# Shaping a nanobody to fit a fungal glutaredoxin

A binder for this site on fungal mitochondrial monothiol glutaredoxin-5 faces a mixed surface. Nonpolar side chains lie close to basic and acidic ones, so covering the greasy parts risks burying a charge without a partner. All structures and binding effects here come from a prediction model's assessment of the interface, not from experiment.

Target sequence: MFARAGLRTLLAQRRSLSDEARKLIDDAVNKNTLVVFMKGSPEAPQCGFSRAVCQILEVQGVPREKIMSFNCLEDPELREGIKEYSDWPTIPQVYVKGEFVGGCDIMISMHQSGELEKLLVAEGLAEELPPLAEEK

Starting nanobody (VHH): EVQLVESGGGLVQPGGSLRLSCAASDYAANAPQMGWYRQAPGKGREFVAAIFMGYFLIYADSVKGRFTISRDNSKNTVYLQMNSLRAEDTAVYYCAATLDEDEYYYYWGQGTQVTVSS

This is the structural model for those sequences.
């Protein structure tokens, strides 16, 4: 009863091979506002592209505690599973409110254009500038 | 083959400047990431600066405002302009590149010594 019945449909292996990983990824990206699948952690990125994504988020003012991160170097099934989940071939990968935003190149582009700031502020991940030019 | 050759290291007084160069072979012409790391005596190799896709720059906090990374794509050369040098910047500086956005491989130069001493 244990076998996950994965053996019952070997021809559907593509589903069974990633079923557990797909469910975990789906739960993670839908239960957390900001998710980053990366090499290393925000405290200790282990590749340059992951470091760049983390520095972009830091410059944008995202508190570290709002970043739900997964270290793909510790979990080869996750590393390959996230690429299948997103249909994106590389790490890191950034998700906001369950939507795949992009990898490092897209994060750089959105950071440069100001689109990332708008997204992060709209989702409560970064502090708004005091709108308050106000007199108070 | 990917080859990275650093130059420009040397002895300099505190407050001085140096410019490091990293000549990259043609195989690295479109490297999505190139950068500089350094290793001080008794310490591990640490990140200094990187350039992504030829235009996006990141720096370690310890060098922001003092160091500038740049790339001349026509010469396939990456530079590190180091100003306001301090004793703590003494290290072997390594050029690094990856051709693979999944970063299975980093390529490293031989290193160039920078010594900041009065």
């Amino acid at each position: 009863m244990f076998a996950r019945a994965g053996l019952r449909t070997l021809l559907a292996q593509r589903r069974s091979l990633s079923d557990e990983a797909r469910k975990l990824i789906d739960d993670a990206v839908n239960k957390n506002t900001l998710v980053v699948f990366m090499k290393g952690s925000p405290e200790a990125p282990q590749c340059g592209f992951s470091r760049a994504v983390c520095q972009i988020l830091e410059v944008q003012g995202v508190p570290r505690e709002k970043i739900m991160s997964f270290n793909c170097l510790e979990d080869p099934e996750l590393r390959e599973g996230i690429k299948e989940y997103s249909d994106w071939p590389t790490i890191p990968q950034v998700y906001v409110k369950g939507e795949f935003v992009g990898g490092c190149d897209i994060m750089i582009s959105m950071h440069q254009s100001g689109e990332l700031e708008k997204l992060l502020v709209a989702e409560g991940l970064a502090e708004e500038l005091p709108p308050l030019a106000e007199e108070k | 083959e990917v080859q990275l050759v650093e130059s420009g290291g040397g002895l300099v007084q505190p407050g001085g400047s140096l410019r490091l160069s990293c000549a990259a072979s043609d195989y690295a012409a479109n490297a999505p990431q190139m950068g500089w790391y350094r290793q001080a005596p008794g310490k591990g190799r640490e990140f200094v600066a990187a350039i992504f896709m030829g235009y996006f720059l990141i720096y370690a906090d310890s060098v922001k405002g003092r160091f500038t990374i740049s790339r001349d794509n026509s010469k396939n050369t990456v530079y590190l302009q180091m100003n306001s040098l301090r004793a703590e910047d003494t290290a072997v500086y390594y050029c690094a590149a990856t051709l693979d956005e999944d970063e299975y491989y980093y390529y490293w130069g031989q290193g160039t010594q920078v010594t900041v001493s009065s």

Residues are numbered sequentially along each chain, not by an antibody scheme. Every change is made in the binder, and each mutant is compared with the parent sequence, meaning the best design so far.

## 1. D100V+E103T

Q: In the binder's CDR3 loop, Asp100 grazes target Phe49, while Glu103 contacts target Cys47 and Phe49 and hydrogen-bonds to the backbone of Gly48 and Phe49. What does D100V+E103T do?

A: The mutant ranks far worse, and the model cannot place it reliably. Losing the hydrogen bonds or altering the loop's shape could be responsible, but the two changes cannot be separated.

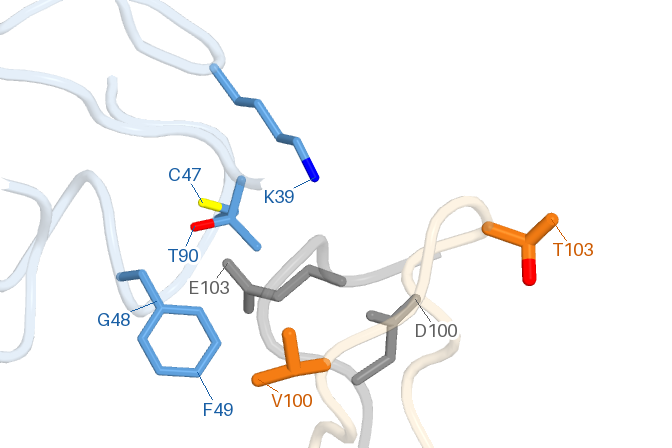
D100V+E103T laid onto the parent's pose near target Cys47, Gly48 and Phe49, with old side chains gray, new ones orange and target residues blue. Here and below, any dashes link polar atoms that lie close in one sampled model; the text counts only contacts that most of the models share.

## 2. D102L

Q: Binder Asp102, in CDR3, forms salt bridges with target Lys39, Arg79 and Lys83, plus backbone-mediated hydrogen bonds with Lys39 and Ile91. How does D102L fare?

A: By the model, it is far less likely to bind, and no dependable pose emerges. Leucine is similar in size but uncharged, so it probably leaves the basic cluster without a partner.

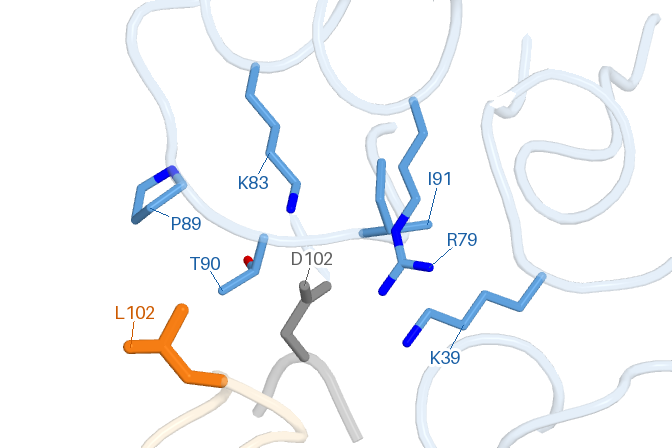
D102L with target Lys39, Arg79, Lys83 and Ile91.

## 3. Y59H+D100R

Q: Binder Tyr59, in CDR2, lightly touches target Gln55, as Asp100 does target Phe49. What follows from Y59H+D100R?

A: The ranking is far worse, with an uncertain pose. Such faint contacts do not explain the drop. Both mutants replacing Asp100 fare badly, hinting at a role in shaping the loop, but neither isolates it.

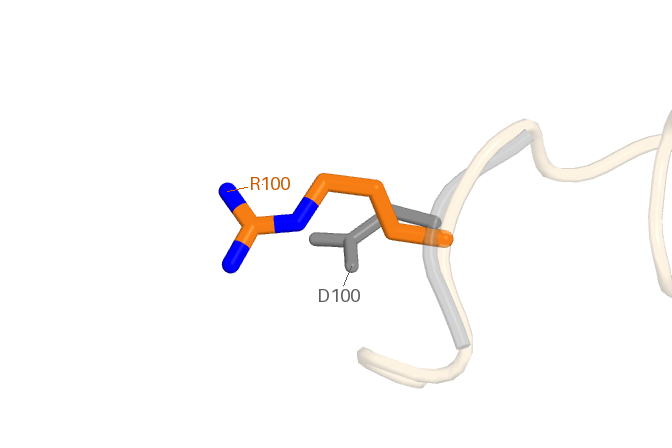
D100R, with the mutant laid onto the parent's pose and no target residue near enough to draw.

## 4. D102N

Q: D102N keeps the shape of binder Asp102 but removes the charge it offers target Lys39, Arg79 and Lys83. What is the effect?

A: Binding is predicted to be weaker. Asn102 rests against target Thr90, without the salt bridges or hydrogen bonds. The penalty is milder than with leucine, suggesting that polarity helps but cannot replace the charge.

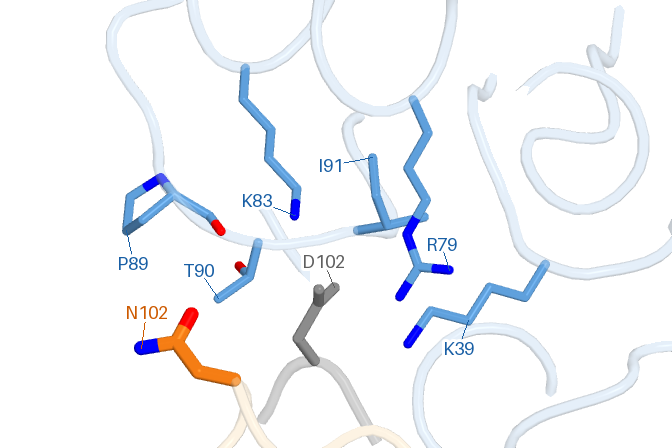
D102N with target Lys39, Arg79, Lys83 and Thr90.

## 5. T98K

Q: Binder Thr98, in CDR3, lies against the ring of target Phe49. What happens with T98K?

A: This mutant ranks far worse, and its placement is unreliable. A long, charged lysine may fit poorly beside the ring, and it brings positive charge toward target Lys39.

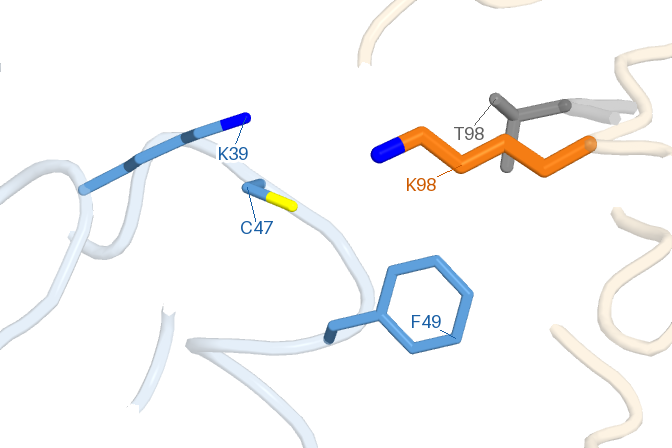
T98K with target Lys39, Cys47 and Phe49.

## 6. E101V+Y104D

Q: In CDR3, binder Glu101 contacts target Phe49 and sits near the like-charged Asp105. Binder Tyr104 brushes target Arg79, Glu80 and Lys83. How does E101V+Y104D compare?

A: It is predicted to bind more tightly and becomes the parent sequence. Val101 meets target Phe49 and Thr90, while Asp104 forms salt bridges with target Lys39 and Arg79. Relief of repulsion and new charge pairing are both plausible contributors.

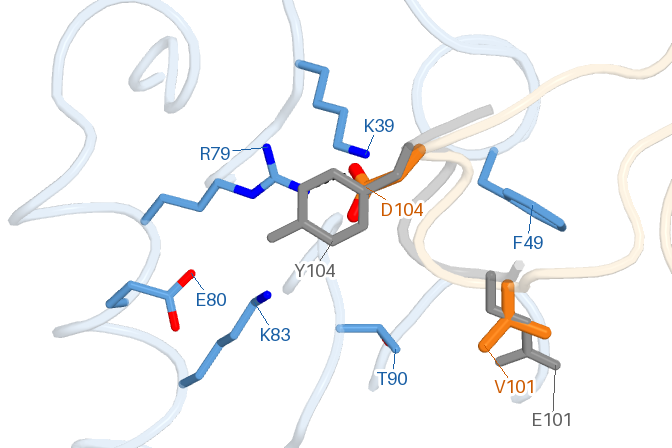
E101V+Y104D with target Lys39, Phe49, Arg79 and Thr90.

## 7. E103I+Y106L

Q: Binder Glu103 now only skims target Lys39, and Tyr106, also in CDR3, hydrogen-bonds to the backbone of target Gly48. What does E103I+Y106L do?

A: The ranking is about level, so the parent stays. Ile103 still skims Lys39, Leu106 has no lasting contact, and binder Phe52 loses target Ile108. The tyrosine's hydrogen bond appears dispensable here.

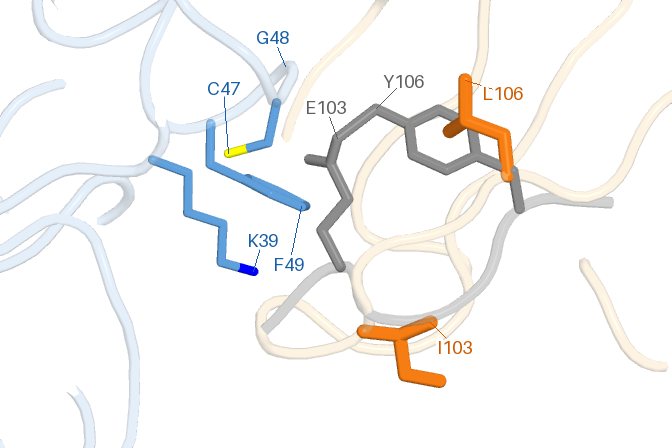
E103I+Y106L with target Lys39, Cys47, Gly48 and Phe49.

## 8. D104S

Q: Binder Asp104 pairs with target Lys39 and Arg79. What happens when D104S puts a small, neutral side chain there?

A: By the model, binding is about as likely, and Asp104 is retained. Ser104 makes no stable contact, binder Thr98 leaves target Phe49, and binder Asp102 loses its bond to target Ile91. Asp104's salt bridges thus seem to add little, suggesting that the earlier gain owes more to Val101 or to removing Tyr104.

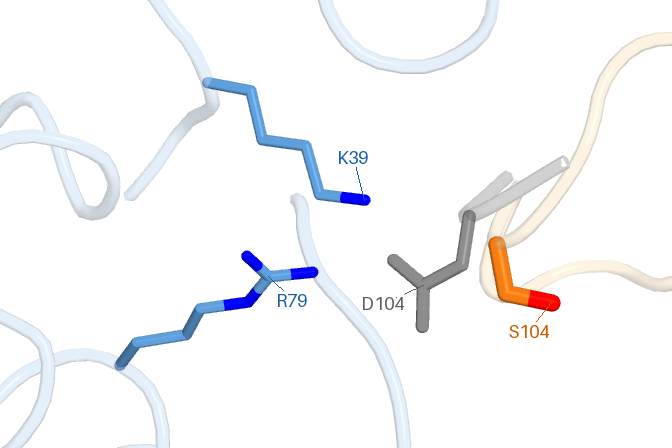
D104S with target Lys39 and Arg79.

## 9. D102Y+E103R

Q: Binder Asp102 engages target Lys39, Arg79, Lys83, Thr90 and Ile91, while Glu103 grazes Lys39. How does D102Y+E103R fare?

A: It ranks worse. Tyr102 lies against target Pro89 and Thr90 without salt bridges, Arg103 finds no steady partner, and binder Asp104 loses target Arg79. Losing the charge at 102 is again a likely cause, though the arginine may also be repelled by the basic cluster.

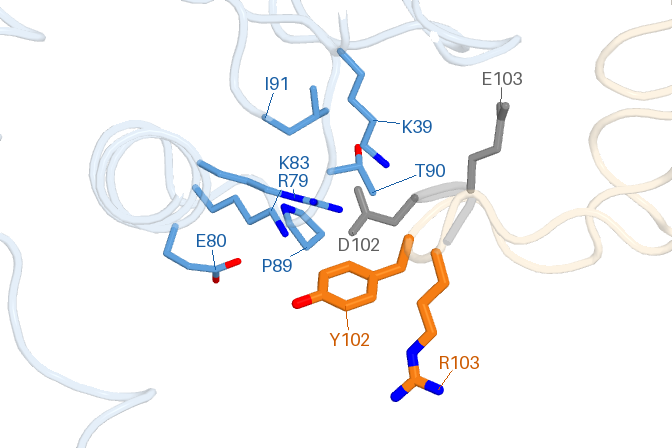
D102Y+E103R with target Lys39, Arg79, Lys83, Pro89 and Thr90.

## 10. F52L

Q: Binder Phe52, in CDR2, covers target Gly48, Phe49, Ala52 and Ile108. What results from the smaller side chain of F52L?

A: The mutant is more likely to bind, by the model, and is carried forward. Leu52 touches only Gly48 and Phe49. Binder Gln33 gains a hydrogen bond to the Gly48 backbone and binder Ile58 also reaches Gly48, while contacts with target His111, Gln55 and, through binder Thr98, Phe49 lapse. Less bulk may let the neighbours settle closer to this target helix.

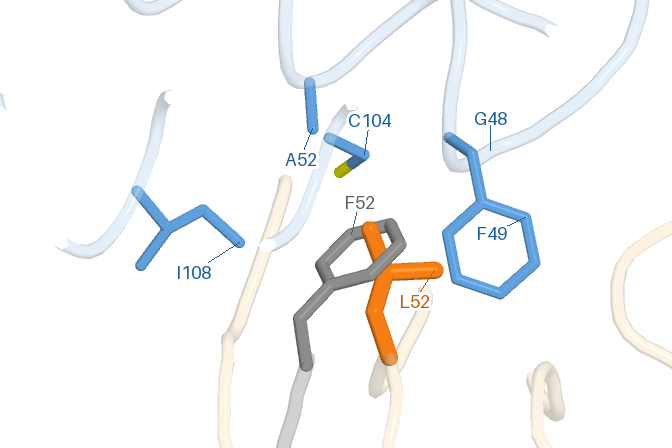
F52L with target Gly48, Phe49, Ala52 and Ile108.

## 11. Y55Q+F56L

Q: In CDR2, binder Tyr55 brushes target Ile108, and Phe56 sits against target Ala52, Ile56 and Ile108. What does Y55Q+F56L do?

A: Predicted binding is far weaker. Gln55 of the binder grazes target Ile108 and Gln112, and Leu56 keeps the same partners. Binder Ile58 trades target Gly48 for Gln55, and binder Asp102 loses its salt bridge to target Lys39. These shifts hardly explain so large a drop, though two rings may cover this nonpolar surface more fully.

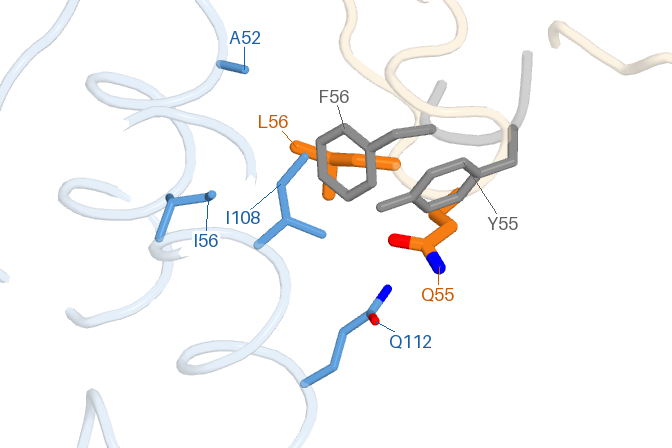
Y55Q+F56L with target Ala52, Ile56, Ile108 and Gln112.

## 12. M53F

Q: Binder Met53, in CDR2, contacts only target Asp105. How does M53F compare?

A: It ranks better and becomes the parent sequence. Phe53 spans target Phe49, Cys104, Asp105 and Ile108, and binder Ile58 regains target Gln55. The broad ring probably buries more nonpolar surface, outweighing the loss of binder Asp102's salt bridge to target Lys39.

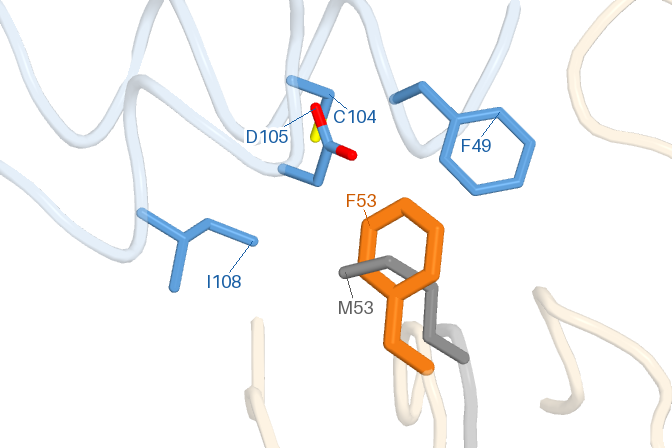
M53F with target Phe49, Cys104, Asp105 and Ile108.

## 13. L52F+Y106F

Q: Binder Leu52 contacts target Gly48 and Phe49, and Tyr106 hydrogen-bonds to the Gly48 backbone. What follows from L52F+Y106F?

A: By the model, this pair is less likely to bind. Phe52 adds target Ala52, and Phe106, lacking a hydroxyl, merely grazes Gly48. Binder Phe56 shifts from target Ala52 toward His111, and binder Ile58 loses Gly48. Since leucine outranked phenylalanine at 52 on its own, renewed crowding is the likelier cause, though Y106F may contribute.

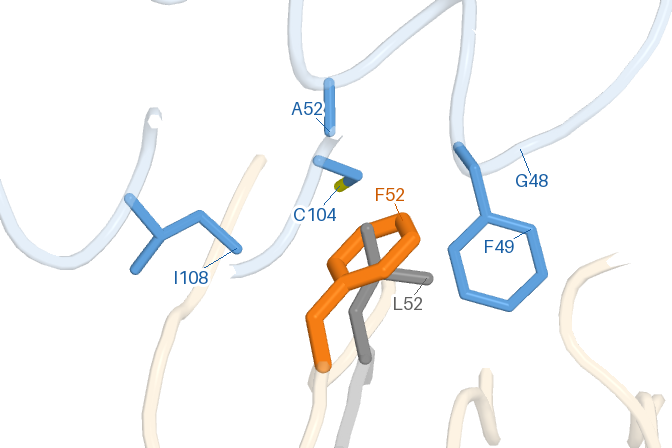
L52F with target Gly48, Phe49, Ala52 and Ile108.

## 14. Q33W

Q: Binder Gln33, in CDR1, rests against target Phe49. What is the effect of Q33W?

A: The ranking gets worse. Trp33 touches target Gly48 as well as Phe49, but binder Leu52 and Ile58 both lose Gly48, and binder Phe56 again moves from target Ala52 toward His111. The large ring appears to displace its neighbours.

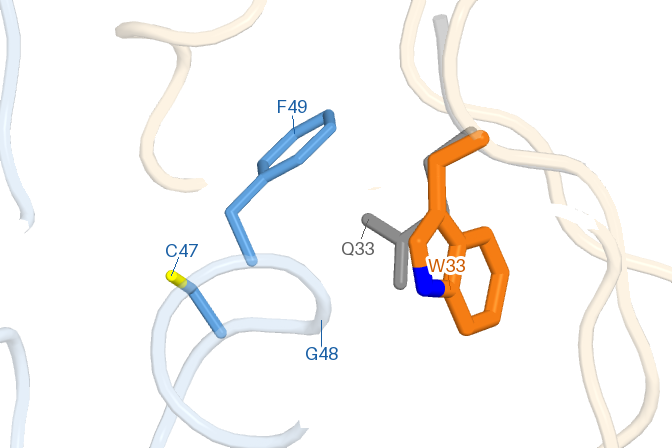
Q33W with target Cys47, Gly48 and Phe49.

## 15. E103G+Y106W

Q: Binder Glu103 now hydrogen-bonds to target Lys39 through its backbone, while Tyr106 bonds to the backbone of target Gly48. How does E103G+Y106W fare?

A: Predicted binding is essentially unchanged, and the parent stays. Gly103 keeps the backbone bond, which needs no side chain. Trp106 makes no persistent contact, and binder Asp102 regains its bond to target Ile91. Neither original side chain seems essential in this setting.

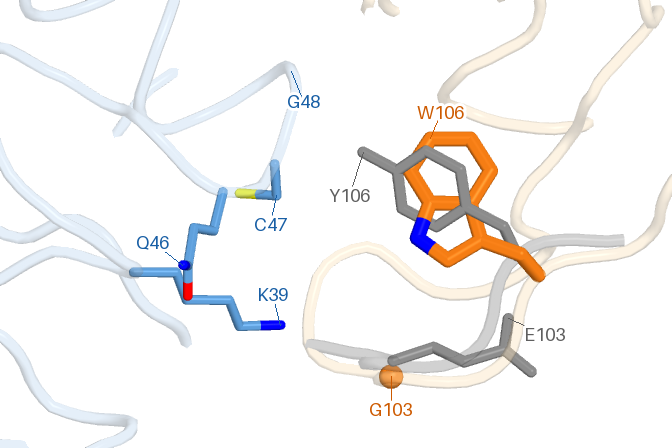
E103G+Y106W with target Lys39, Gln46, Cys47 and Gly48.

## What this target wants from a binder

The best design comes from mutant 12 and carries F52L+M53F+E101V+Y104D. It ranks far better than the start, and its interface is predicted with confidence.

Final sequence: EVQLVESGGGLVQPGGSLRLSCAASDYAANAPQMGWYRQAPGKGREFVAAILFGYFLIYADSVKGRFTISRDNSKNTVYLQMNSLRAEDTAVYYCAATLDVDEDYYYWGQGTQVTVSS

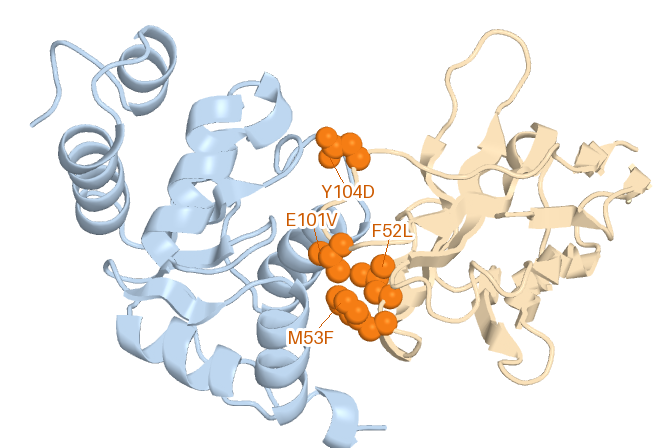
The final complex, with the target pale blue, the binder pale orange and side chains that differ from the start as orange spheres.

The predictions favor a close nonpolar fit around target Gly48, Phe49 and Ile108. That means a moderately sized leucine at binder position 52 and a broad phenylalanine at 53, with Phe56 and Ile58 covering the neighbouring helical surface. Valine at 101 appears to suit target Phe49, although it is never tested alone.

They also favor a negative charge at binder position 102, where aspartate pairs with target Arg79 and Lys83 in the final model. Positions 103, 104 and 106 are more tolerant, even where they make polar contacts.

The model disfavors neutral residues at binder position 102, lysine at 98, and extra bulk at 33 or 52. Replacing Asp100 or the Tyr55 and Phe56 pair also looks risky, though that evidence comes only from combined changes.